A binder for this site on bacterial carboxymuconolactone decarboxylase faced a problem of mixed chemistry. The surface combined helices with a loop at the start of the chain, and it set nonpolar side chains among charged ones. Covering nonpolar groups releases water favorably, but burying a charge or a backbone amide carries a cost unless the binder supplies a partner for it.

The target sequence was: MSDKPSGAQLLYGDIAPRLAGFSDNVLYKEVWGNDTLSPRDRSLITCAALVVLGRTEQMPVHFPKAMENGVSQEEMAEMITHLAFYAGWPTSVSAIQRLKEVVQE

The starting binder was a nanobody: QWQLVESGGGLVQAGGSLRLSCTASGFTLRFYGVGWYRQTAGNEREWVAFISSGGLTRYADSVKGRFTISRDNAKNTVYLQMNSLKPEDTAVYYCATWSDGYPEPSSWGQGTPVTVSS

Co-folded model of the target and the binder:
């Protein structure tokens, strides 16, 4: 297959084929496919985890995806603001700067 | 508001070259992987090339060695340099963005037609 490789296959499937397979078949098909949480709620949770863990490299990709899934820019900013009180002020400042780059550039 | 616009398509003789451009407006392309796809009449879109936000490149077997994808983040643009063109490269070429490891592209351009005559 496929004339339509997945993002995981393109990024790392040559080196980590099992990881790419789990990404496509478990993470996105099964976990994100389960409707107990909406795609919006799952995106908000994922973004919150990235903020708390300081994953600034992944934020510019996931923040826009959350907005595609229905989280407004204002809600993203509020999530980051909320997390300053639980995960630390510098953590949230770093995340706000990434959100600003995504929405203002 | 968010747009991808392809350009650079046209008519070219077999063995010739073209450079396609994919320019984003309303958002910053540097955060995205970008793929090129092509479509002939009556068929599904076929993946051609990919460049990650970090510059990793990948190519379909049918174009390896002939096509080169590149990005210029300062110009918010991704290029597809197509050399040694063959009639079977005739198609409408589309660019699309990739959100990290997501399974499918998230945004598409309108396409630019390429015709390679013998």
């Amino acid at each position: 297959m496929s004339d339509k490789p997945s993002g995981a296959q393109l990024l790392y499937g040559d080196i980590a084929p099992r990881l790419a397979g789990f990404s496509d078949n478990v993470l996105y098909k099964e976990v994100w496919g389960n409707d107990t949480l909406s795609p919006r709620d799952r995106s908000l949770i994922t973004c919150a985890a990235l903020v708390v863990l300081g994953r600034t490299e992944q934020m510019p990709v996931h923040f826009p995806k959350a907005m595609e899934n229905g989280v407004s820019q204002e809600e993203m900013a509020e999530m980051i603001t909320h997390l300053a009180f639980y995960a630390g002020w510098p953590t949230s400042v770093s995340a706000i700067q990434r959100l600003k780059e995504v929405v203002q550039e | 508001q968010w747009q991808l616009v392809e350009s650079g398509g046209g008519l070219v003789q077999a063995g010739g070259s073209l450079r396609l451009s994919c320019t984003a407006s309303g958002f910053t392309l540097r955060f995205y992987g970008v793929g090129w796809y092509r479509q002939t009449a009556g068929n599904e879109r076929e993946w051609v090339a990919f460049i990650s936000s970090g510059g990793l490149t990948r190519y379909a077997d049918s174009v390896k060695g002939r096509f080169t994808i590149s990005r210029d983040n300062a110009k918010n643009t991704v290029y597809l340099q197509m050399n040694s063109l063959k009639p079977e490269d005739t198609a409408v070429y589309y660019c699309a963005t990739w959100s990290d490891g997501y399974p499918e592209p998230s945004s598409w351009g309108q396409g630019t037609p390429v015709t390679v005559s013998s």

Every structure and outcome described here was computed, and none was measured. Residues are numbered sequentially along each chain, without an antibody numbering scheme. Each variant was made from the baseline, the best design up to that point, and compared with it. Changed residues always belong to the binder.

Ser106Tyr enlarged a residue in CDR3, the third binding loop, that had only grazed target Glu68. The calculation disfavored it. The tyrosine merely brushed target Val61, Pro64 and Glu68, and although some contacts appeared elsewhere, binder Gly101 lost its backbone hydrogen bond to target Ala8. The ring may have disturbed the loop without finding a seat of its own.

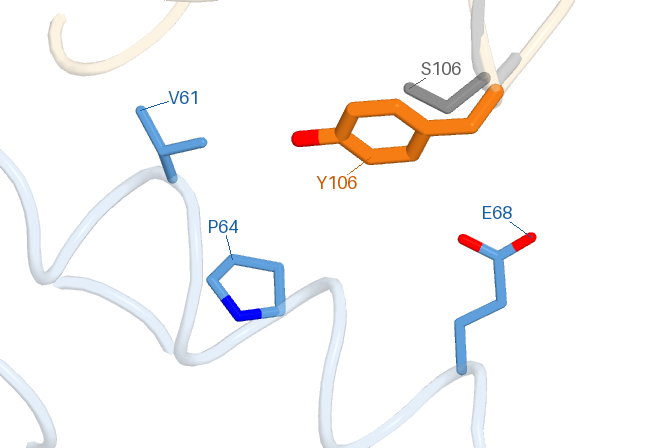
Ser106Tyr beside target Val61, Pro64 and Glu68, with the old side chain gray, the new one orange and target residues blue. Here and below, any dashes link polar atoms that lie close in one sampled model; the description keeps to bonds found in a majority of the models.

Pro103Ile replaced a CDR3 proline that rested against target Tyr28. This variant was far less likely to bind, by the model. No reliable binding geometry emerged, so there were no new contacts to interpret. Isoleucine is also nonpolar, which suggested that proline's compact shape or its restraint of the backbone mattered.

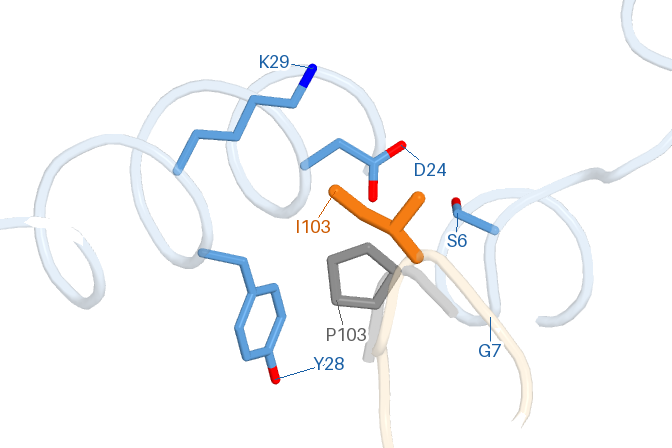
Pro103Ile with target Ser6, Gly7, Asp24, Tyr28 and Lys29.

Gly54Asp put a negative charge at a CDR2 position that had no lasting contact with the target. The change was favored by the calculation and entered the baseline. The aspartate found no steady partner either, so the contacts did not explain the gain.

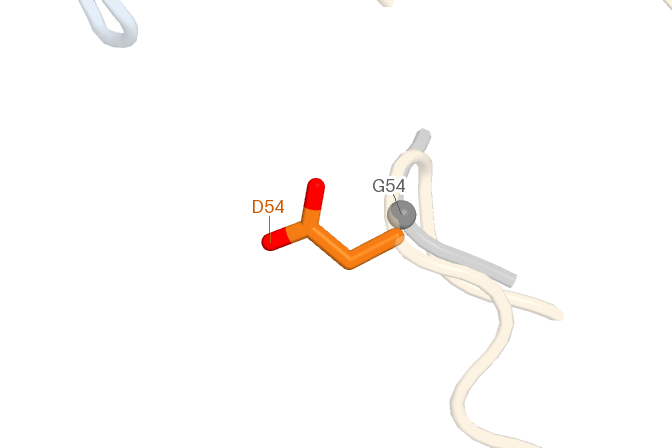
Gly54Asp, with no target residue near enough to be drawn.

Trp98Tyr/Ser99Tyr/Asp100Gly rewrote a stretch of CDR3. Trp98 had lain against target Ser6, Gly7 and Leu10, Ser99 had no regular partner, and Asp100 in this baseline hydrogen-bonded to target His62. By the model, the variant was more likely to bind, and all three changes were carried forward. Tyr98 still met target Gly7 and Leu10, while Tyr99 reached target Pro64, Lys65 and Glu68, hydrogen-bonding to the glutamate. Gly100 made only light contact. In CDR1, binder Tyr32 gained a hydrogen bond to the backbone of target Pro60, and binder Arg30 a salt bridge to target Glu101. Fuller coverage of the helix around target Pro64 plausibly helped, though no single change could be credited.

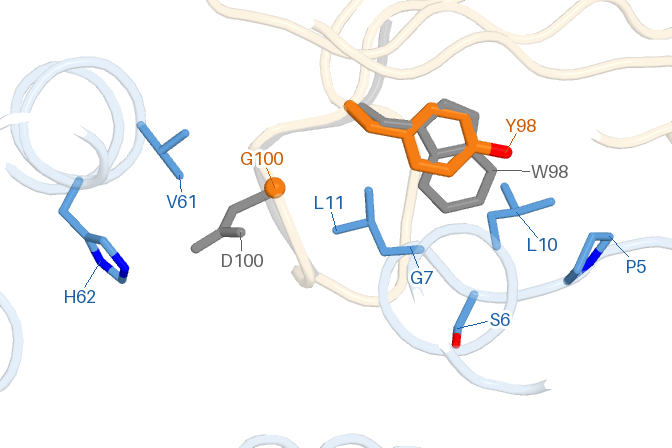
Trp98Tyr and Asp100Gly near target Ser6, Gly7, Leu10, Val61 and His62.

Phe27Tyr/Tyr99Ile/Gly101Val altered that new tyrosine, a phenylalanine at the edge of target Glu105, and the glycine whose backbone bonded to target Ala8. The combination was disfavored. Val101 kept the bond and added contacts with target Ala8, Leu11, Tyr12 and Tyr28, while Tyr27 found no partner. Ile99 met target Val61 and Lys65 but left Pro64 and Glu68, and binder Tyr32 released target Pro60. Losses along this helix may have outweighed the valine's additions.

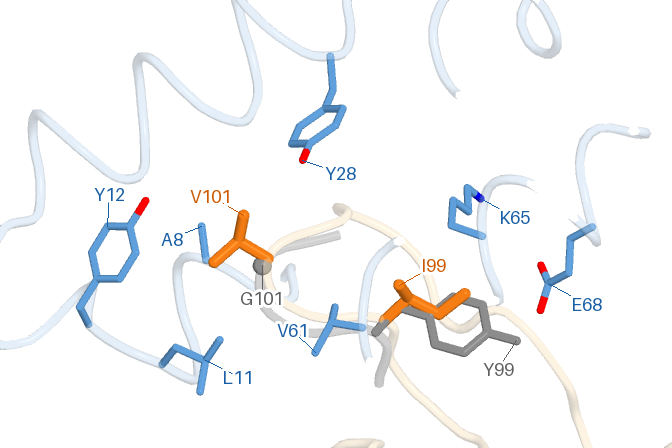
Gly101Val and Tyr99Ile among target Ala8, Leu11, Tyr12, Tyr28, Val61 and Lys65.

Asp54Gly/Tyr99Ser/Gly100Asp restored three starting residues. Of those replaced, only Tyr99 had substantial contacts, with target Pro64, Lys65 and Glu68. Binding became less likely, by the model. Asp100 regained its hydrogen bond to target His62, but Ser99 only skimmed target Val61, and binder Tyr32 again lost target Pro60. The recovered bond apparently could not make up for what the reversals removed together.

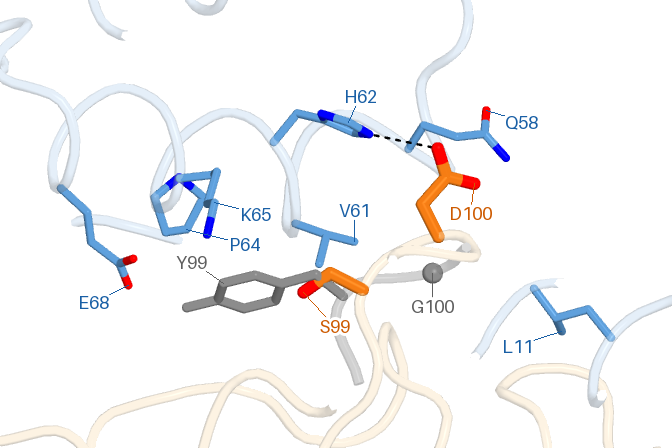
Tyr99Ser and Gly100Asp facing target Val61, His62, Pro64, Lys65 and Glu68.

In Tyr99Leu/Gly100Glu/Gly101Tyr, the tyrosine on the helix was exchanged along with both glycines, one lightly touching the target and the other bonded to target Ala8. The calculation disfavored the result. Glu100 hydrogen-bonded to target His62, and Tyr101 lay against target Ala8, Tyr12 and Tyr28. Leu99, like isoleucine, missed target Pro64, and binder Tyr32 once more let go of target Pro60. The recurring pattern suggested that a flat ring at binder position 99 spanned this helix better than a small or branched side chain.

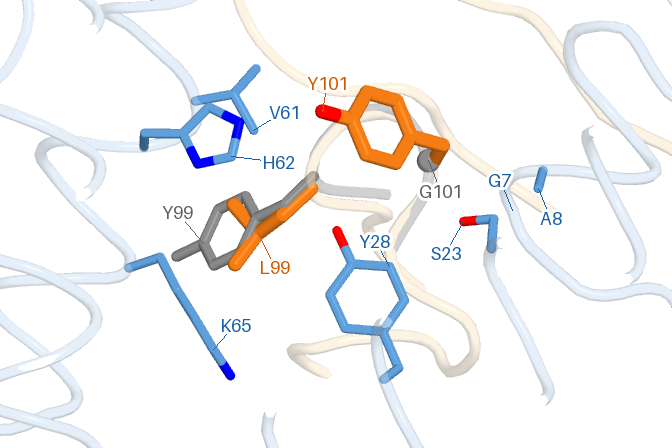
Gly101Tyr and Tyr99Leu with target Ala8, Tyr28, Val61, His62 and Lys65.

Gly101Pro/Tyr102Phe changed two residues whose backbones bonded to target Ala8 and Gly7, respectively. The Tyr102 ring also sat among target Tyr28, Val61, His62 and Lys65. The pair was favored and became part of the baseline. Both backbone bonds survived, Pro101 settled against target Ala8, Leu11 and Tyr12, and Phe102 additionally reached target Trp32, although binder Tyr99 lost target Glu68. Proline may have stiffened the loop while adding nonpolar surface, and a ring without a hydroxyl may have suited the largely aromatic pocket.

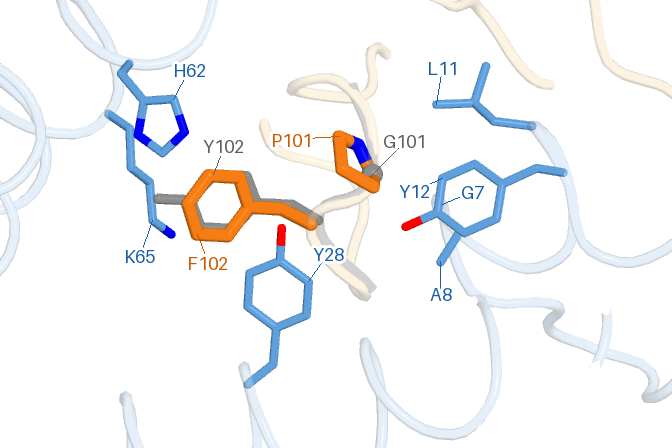
Gly101Pro and Tyr102Phe among target Gly7, Ala8, Leu11, Tyr12, Tyr28 and His62.

Phe50Leu/Pro103Phe replaced a CDR2 ring that covered target Leu10 and Leu11, and the proline on target Tyr28, which by now also shared a backbone hydrogen bond with target Gly7. The calculation strongly disfavored this variant. The binder shifted, with Leu50 meeting target Pro5 and Phe103 meeting target Lys65, while binder Trp47, Leu56 and Arg58 lost interactions with the two target leucines. Either change could have unseated it.

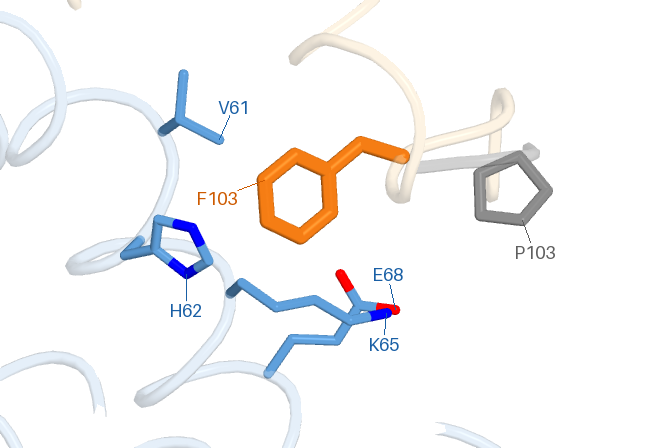
Pro103Phe near target Val61, His62, Lys65 and Glu68, with the old binder laid onto the new pose.

Arg58Ile/Tyr99Gly removed an arginine that hydrogen-bonded to the backbone of target Gln9 and Leu10, and the ring lying on target Pro64 and Lys65. The model rated binding less likely. Both replacements made only glancing contact. An isoleucine side chain cannot donate hydrogen bonds and glycine offers almost no surface, so two separate patches were probably weakened.

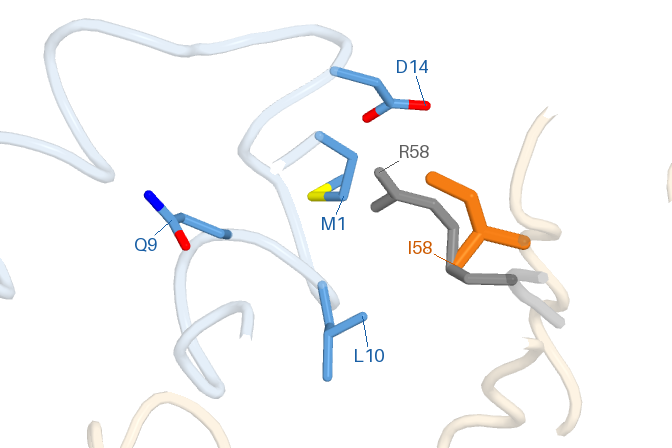
Arg58Ile beside target Met1, Gln9, Leu10 and Asp14.

Phe102Tyr returned a hydroxyl to the ring surrounded by target Tyr28, Trp32, Val61, His62 and Lys65. It was disfavored by the calculation. Tyr102 hydrogen-bonded to target His62 and binder Tyr99 recovered target Glu68, but ring 102 no longer reached target Trp32, and binder Tyr32 left target Pro64. This single change isolated a preference for phenylalanine, at least next to Pro101. A new hydrogen bond need not be a net gain, because both partners must first give up water.

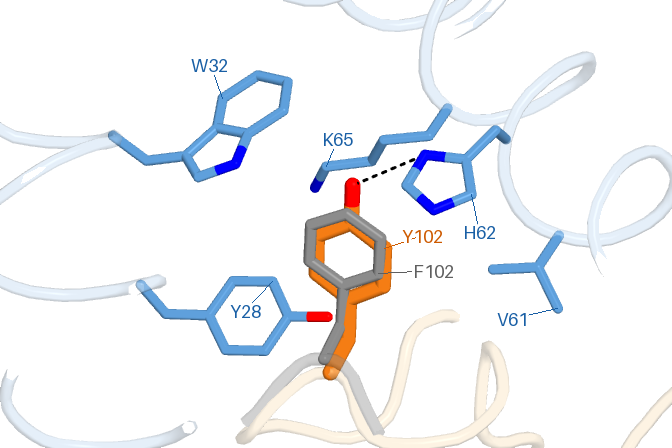
Phe102Tyr among target Tyr28, Trp32, Val61, His62 and Lys65.

Arg58Lys/Pro103Ala exchanged the arginine on target Gln9 and Leu10 and the proline on target Gly7 and Tyr28. The variant was less likely to bind, by the model. Lys58 kept the bond to target Leu10 and formed a salt bridge with target Asp14, but lost Gln9. Ala103 made only faint contacts, and neighboring Phe102 slipped from target Trp32. A looser CDR3 was a plausible cause, although the lysine's share could not be separated.

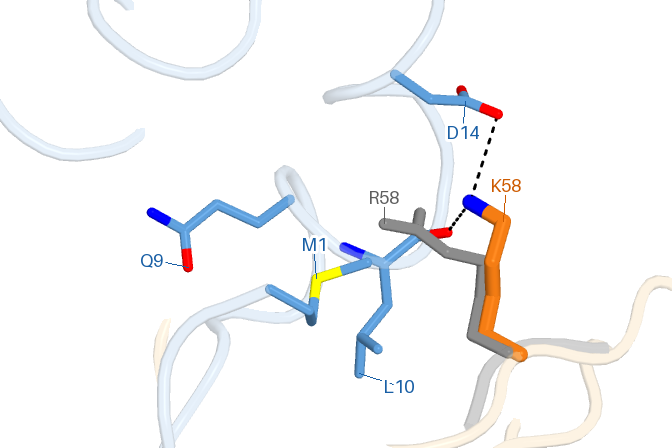
Arg58Lys beside target Met1, Gln9, Leu10 and Asp14.

Phe31Met/Tyr32Ile/Phe102Tyr changed the pocket phenylalanine together with two CDR1 rings. Phe31 had touched target Pro60 and Glu101, and Tyr32 had covered target Pro60 and Pro64 while bonding to the backbone of the former. The calculation disfavored this set by a wide margin. Met31 retained only target Pro60, Ile32 scarcely reached it, and Tyr102 again traded target Trp32 for a bond to His62. Since the drop exceeded that for Phe102Tyr alone, one or both CDR1 rings probably contributed to the interface.

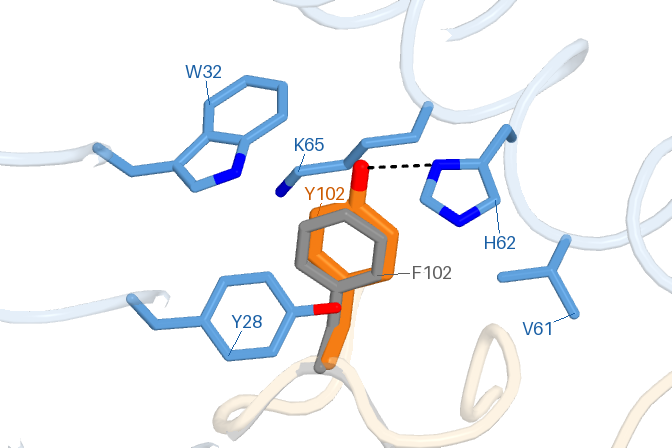
Phe102Tyr with target Tyr28, Trp32, Val61, His62 and Lys65 around it.

Gly26Arg placed a positive charge where glycine had just grazed the target's last residue, Glu105. Binding was about as likely as before, by the model, and the baseline stood. The arginine brushed target Gln104 and Glu105 without forming a salt bridge, perhaps because an exposed chain end offered little to hold.

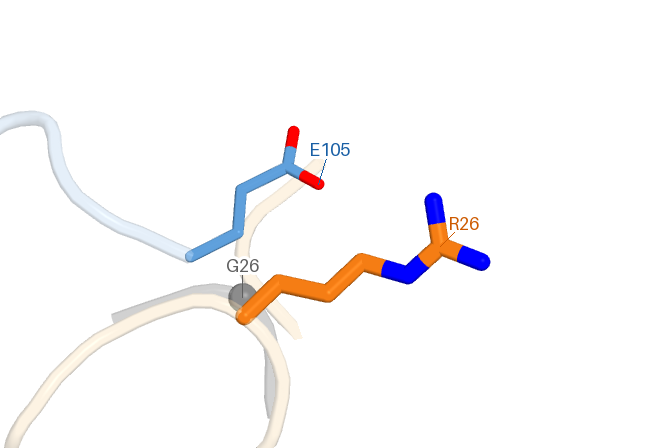
Gly26Arg near target Glu105.

Tyr99Phe took the hydroxyl from the ring on target Pro64 and Lys65. The calculation neither favored nor disfavored it, and tyrosine was retained. Phenylalanine made the same contacts, implying that the ring did the useful work in this baseline.

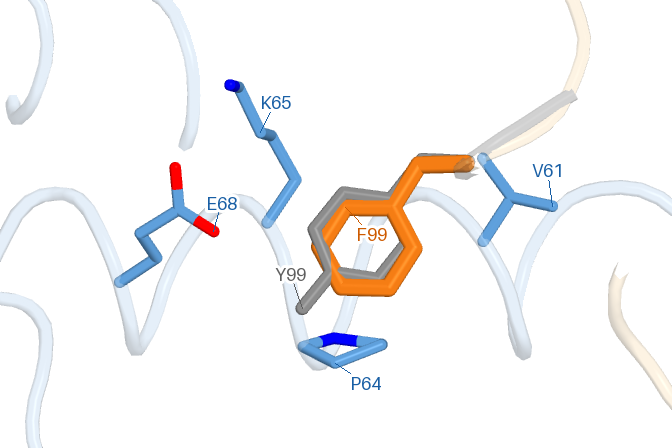
Tyr99Phe facing target Val61, Pro64, Lys65 and Glu68.

Phe27Leu/Tyr99Gln/Phe102Pro removed three rings, the first marginally near target Glu105, the second on target Pro64 and Lys65, and the third in the pocket by target Trp32. The model made this variant far less likely to bind. Leu27 stayed peripheral, Gln99 had no steady partner, and Pro102 touched only target Tyr28. The backbone bonds from binder positions 101 and 102 to target Ala8 and Gly7 disappeared. Proline lacks both an amide hydrogen and phenylalanine's reach, which could account for part of the loss.

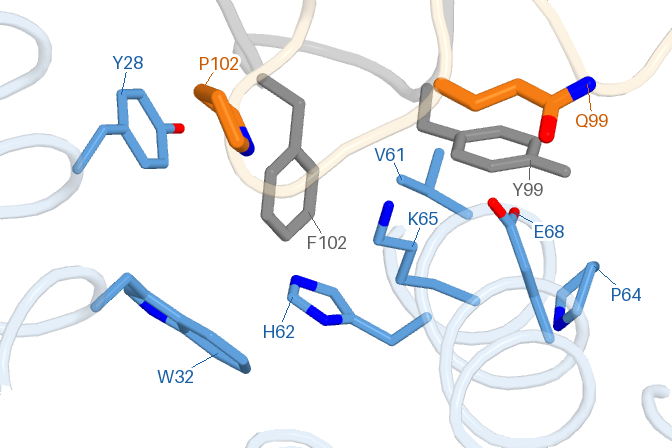
Phe102Pro and Tyr99Gln with target Tyr28, Trp32, His62, Pro64 and Lys65.

Leu56Gln made a polar residue of a CDR2 leucine that leaned on target Leu11. The calculation was essentially indifferent, so leucine stayed. Glutamine kept no regular contact with the target, which suggested that this particular contact had been worth little.

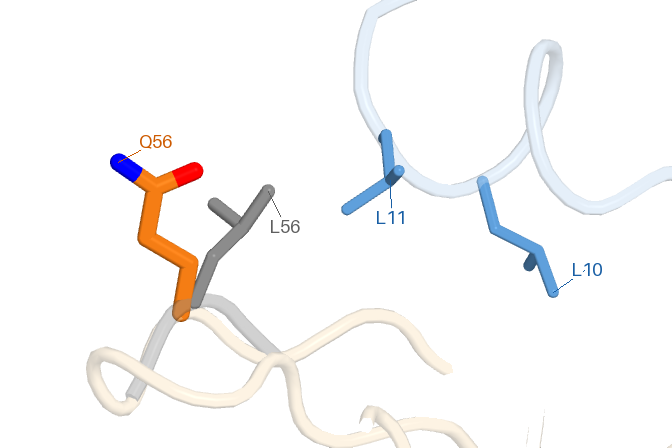
Leu56Gln near target Leu10 and Leu11.

Phe31Arg/Pro103Tyr replaced the ring on target Pro60 and Glu101 and the proline on target Gly7 and Tyr28. It was strongly disfavored. Arg31 kept target Pro60 and formed a salt bridge with Glu101, but binder Arg30 lost its own bridge there, and the new charge lay close to target Arg98. Tyr103 met target Val61 instead of its former partners. Charge repulsion and a distorted CDR3 may both have played a part.

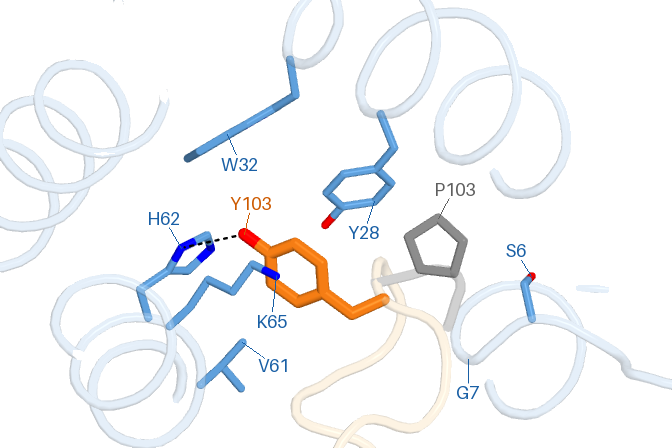
Pro103Tyr among target Gly7, Tyr28, Trp32, Val61 and His62.

Gly26Lys/Thr28Arg/Phe50Ile changed the glycine near target Glu105, a threonine whose backbone bonded to that glutamate, and the ring over target Leu10 and Leu11. Binding was much less likely, by the model. Lys26 and Arg28 only skimmed the end of the target chain, and binder Arg30 lost its salt bridge. Ile50 touched target Lys4, Pro5 and Leu10 but not Leu11, while binder Trp47 and Leu56 came off the leucines. The resemblance to the variant containing Phe50Leu pointed toward the missing ring, though neither variant isolated it.

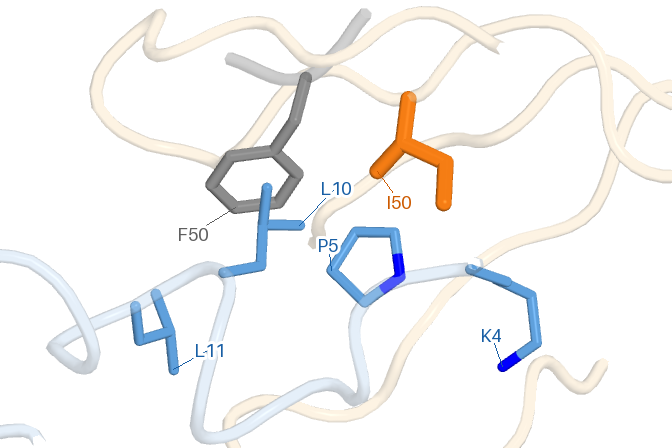
Phe50Ile beside target Lys4, Pro5, Leu10 and Leu11.

The best design overall carried Gly54Asp/Trp98Tyr/Ser99Tyr/Asp100Gly/Gly101Pro/Tyr102Phe. It was far more likely to bind than the starting nanobody, by the model, and its interface was predicted with confidence.

Its sequence was: QWQLVESGGGLVQAGGSLRLSCTASGFTLRFYGVGWYRQTAGNEREWVAFISSDGLTRYADSVKGRFTISRDNAKNTVYLQMNSLKPEDTAVYYCATYYGPFPEPSSWGQGTPVTVSS

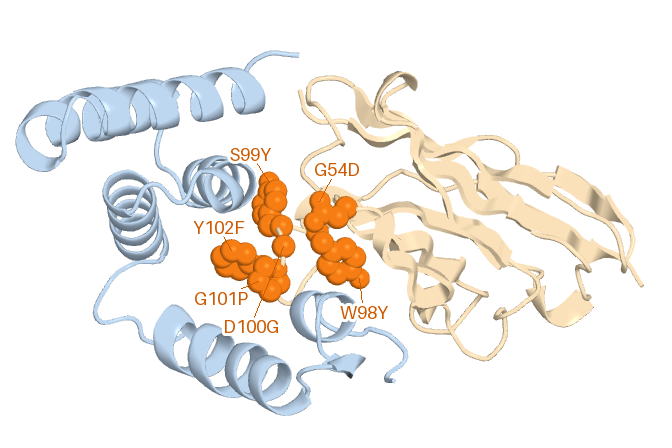
The final complex, with the target pale blue, the binder pale orange and side chains that differ from the start as orange spheres.

The predictions favored a binder whose Pro101, Phe102 and Pro103 paired their backbone with target Gly7 and Ala8 while presenting nonpolar surface to target Leu11, Tyr12, Tyr28 and Trp32. Single changes supported phenylalanine over tyrosine at 102 and proline over isoleucine at 103. Along target Pro60 to Lys65, the favored designs used aromatic side chains at binder positions 31, 32 and 99, with tyrosine and phenylalanine about equal at 99. Around target Leu10 they used binder Trp47, Phe50 and Tyr98, with Arg58 bonding to the target backbone. Support for these two patches came mostly from contacts and combined changes, as did that for binder Gly100. Binder Asp54 was favored for no visible reason, and positions 26 and 56 tolerated the single changes tried.

The calculation argued against replacing binder Pro103, adding a hydroxyl or placing a proline at 102, and trading the rings at 31, 32, 50 and 99 for nonaromatic side chains. Extra positive charge in CDR1 brought no predicted benefit, and new hydrogen bonds or salt bridges did not rescue variants that had lost close nonpolar fit.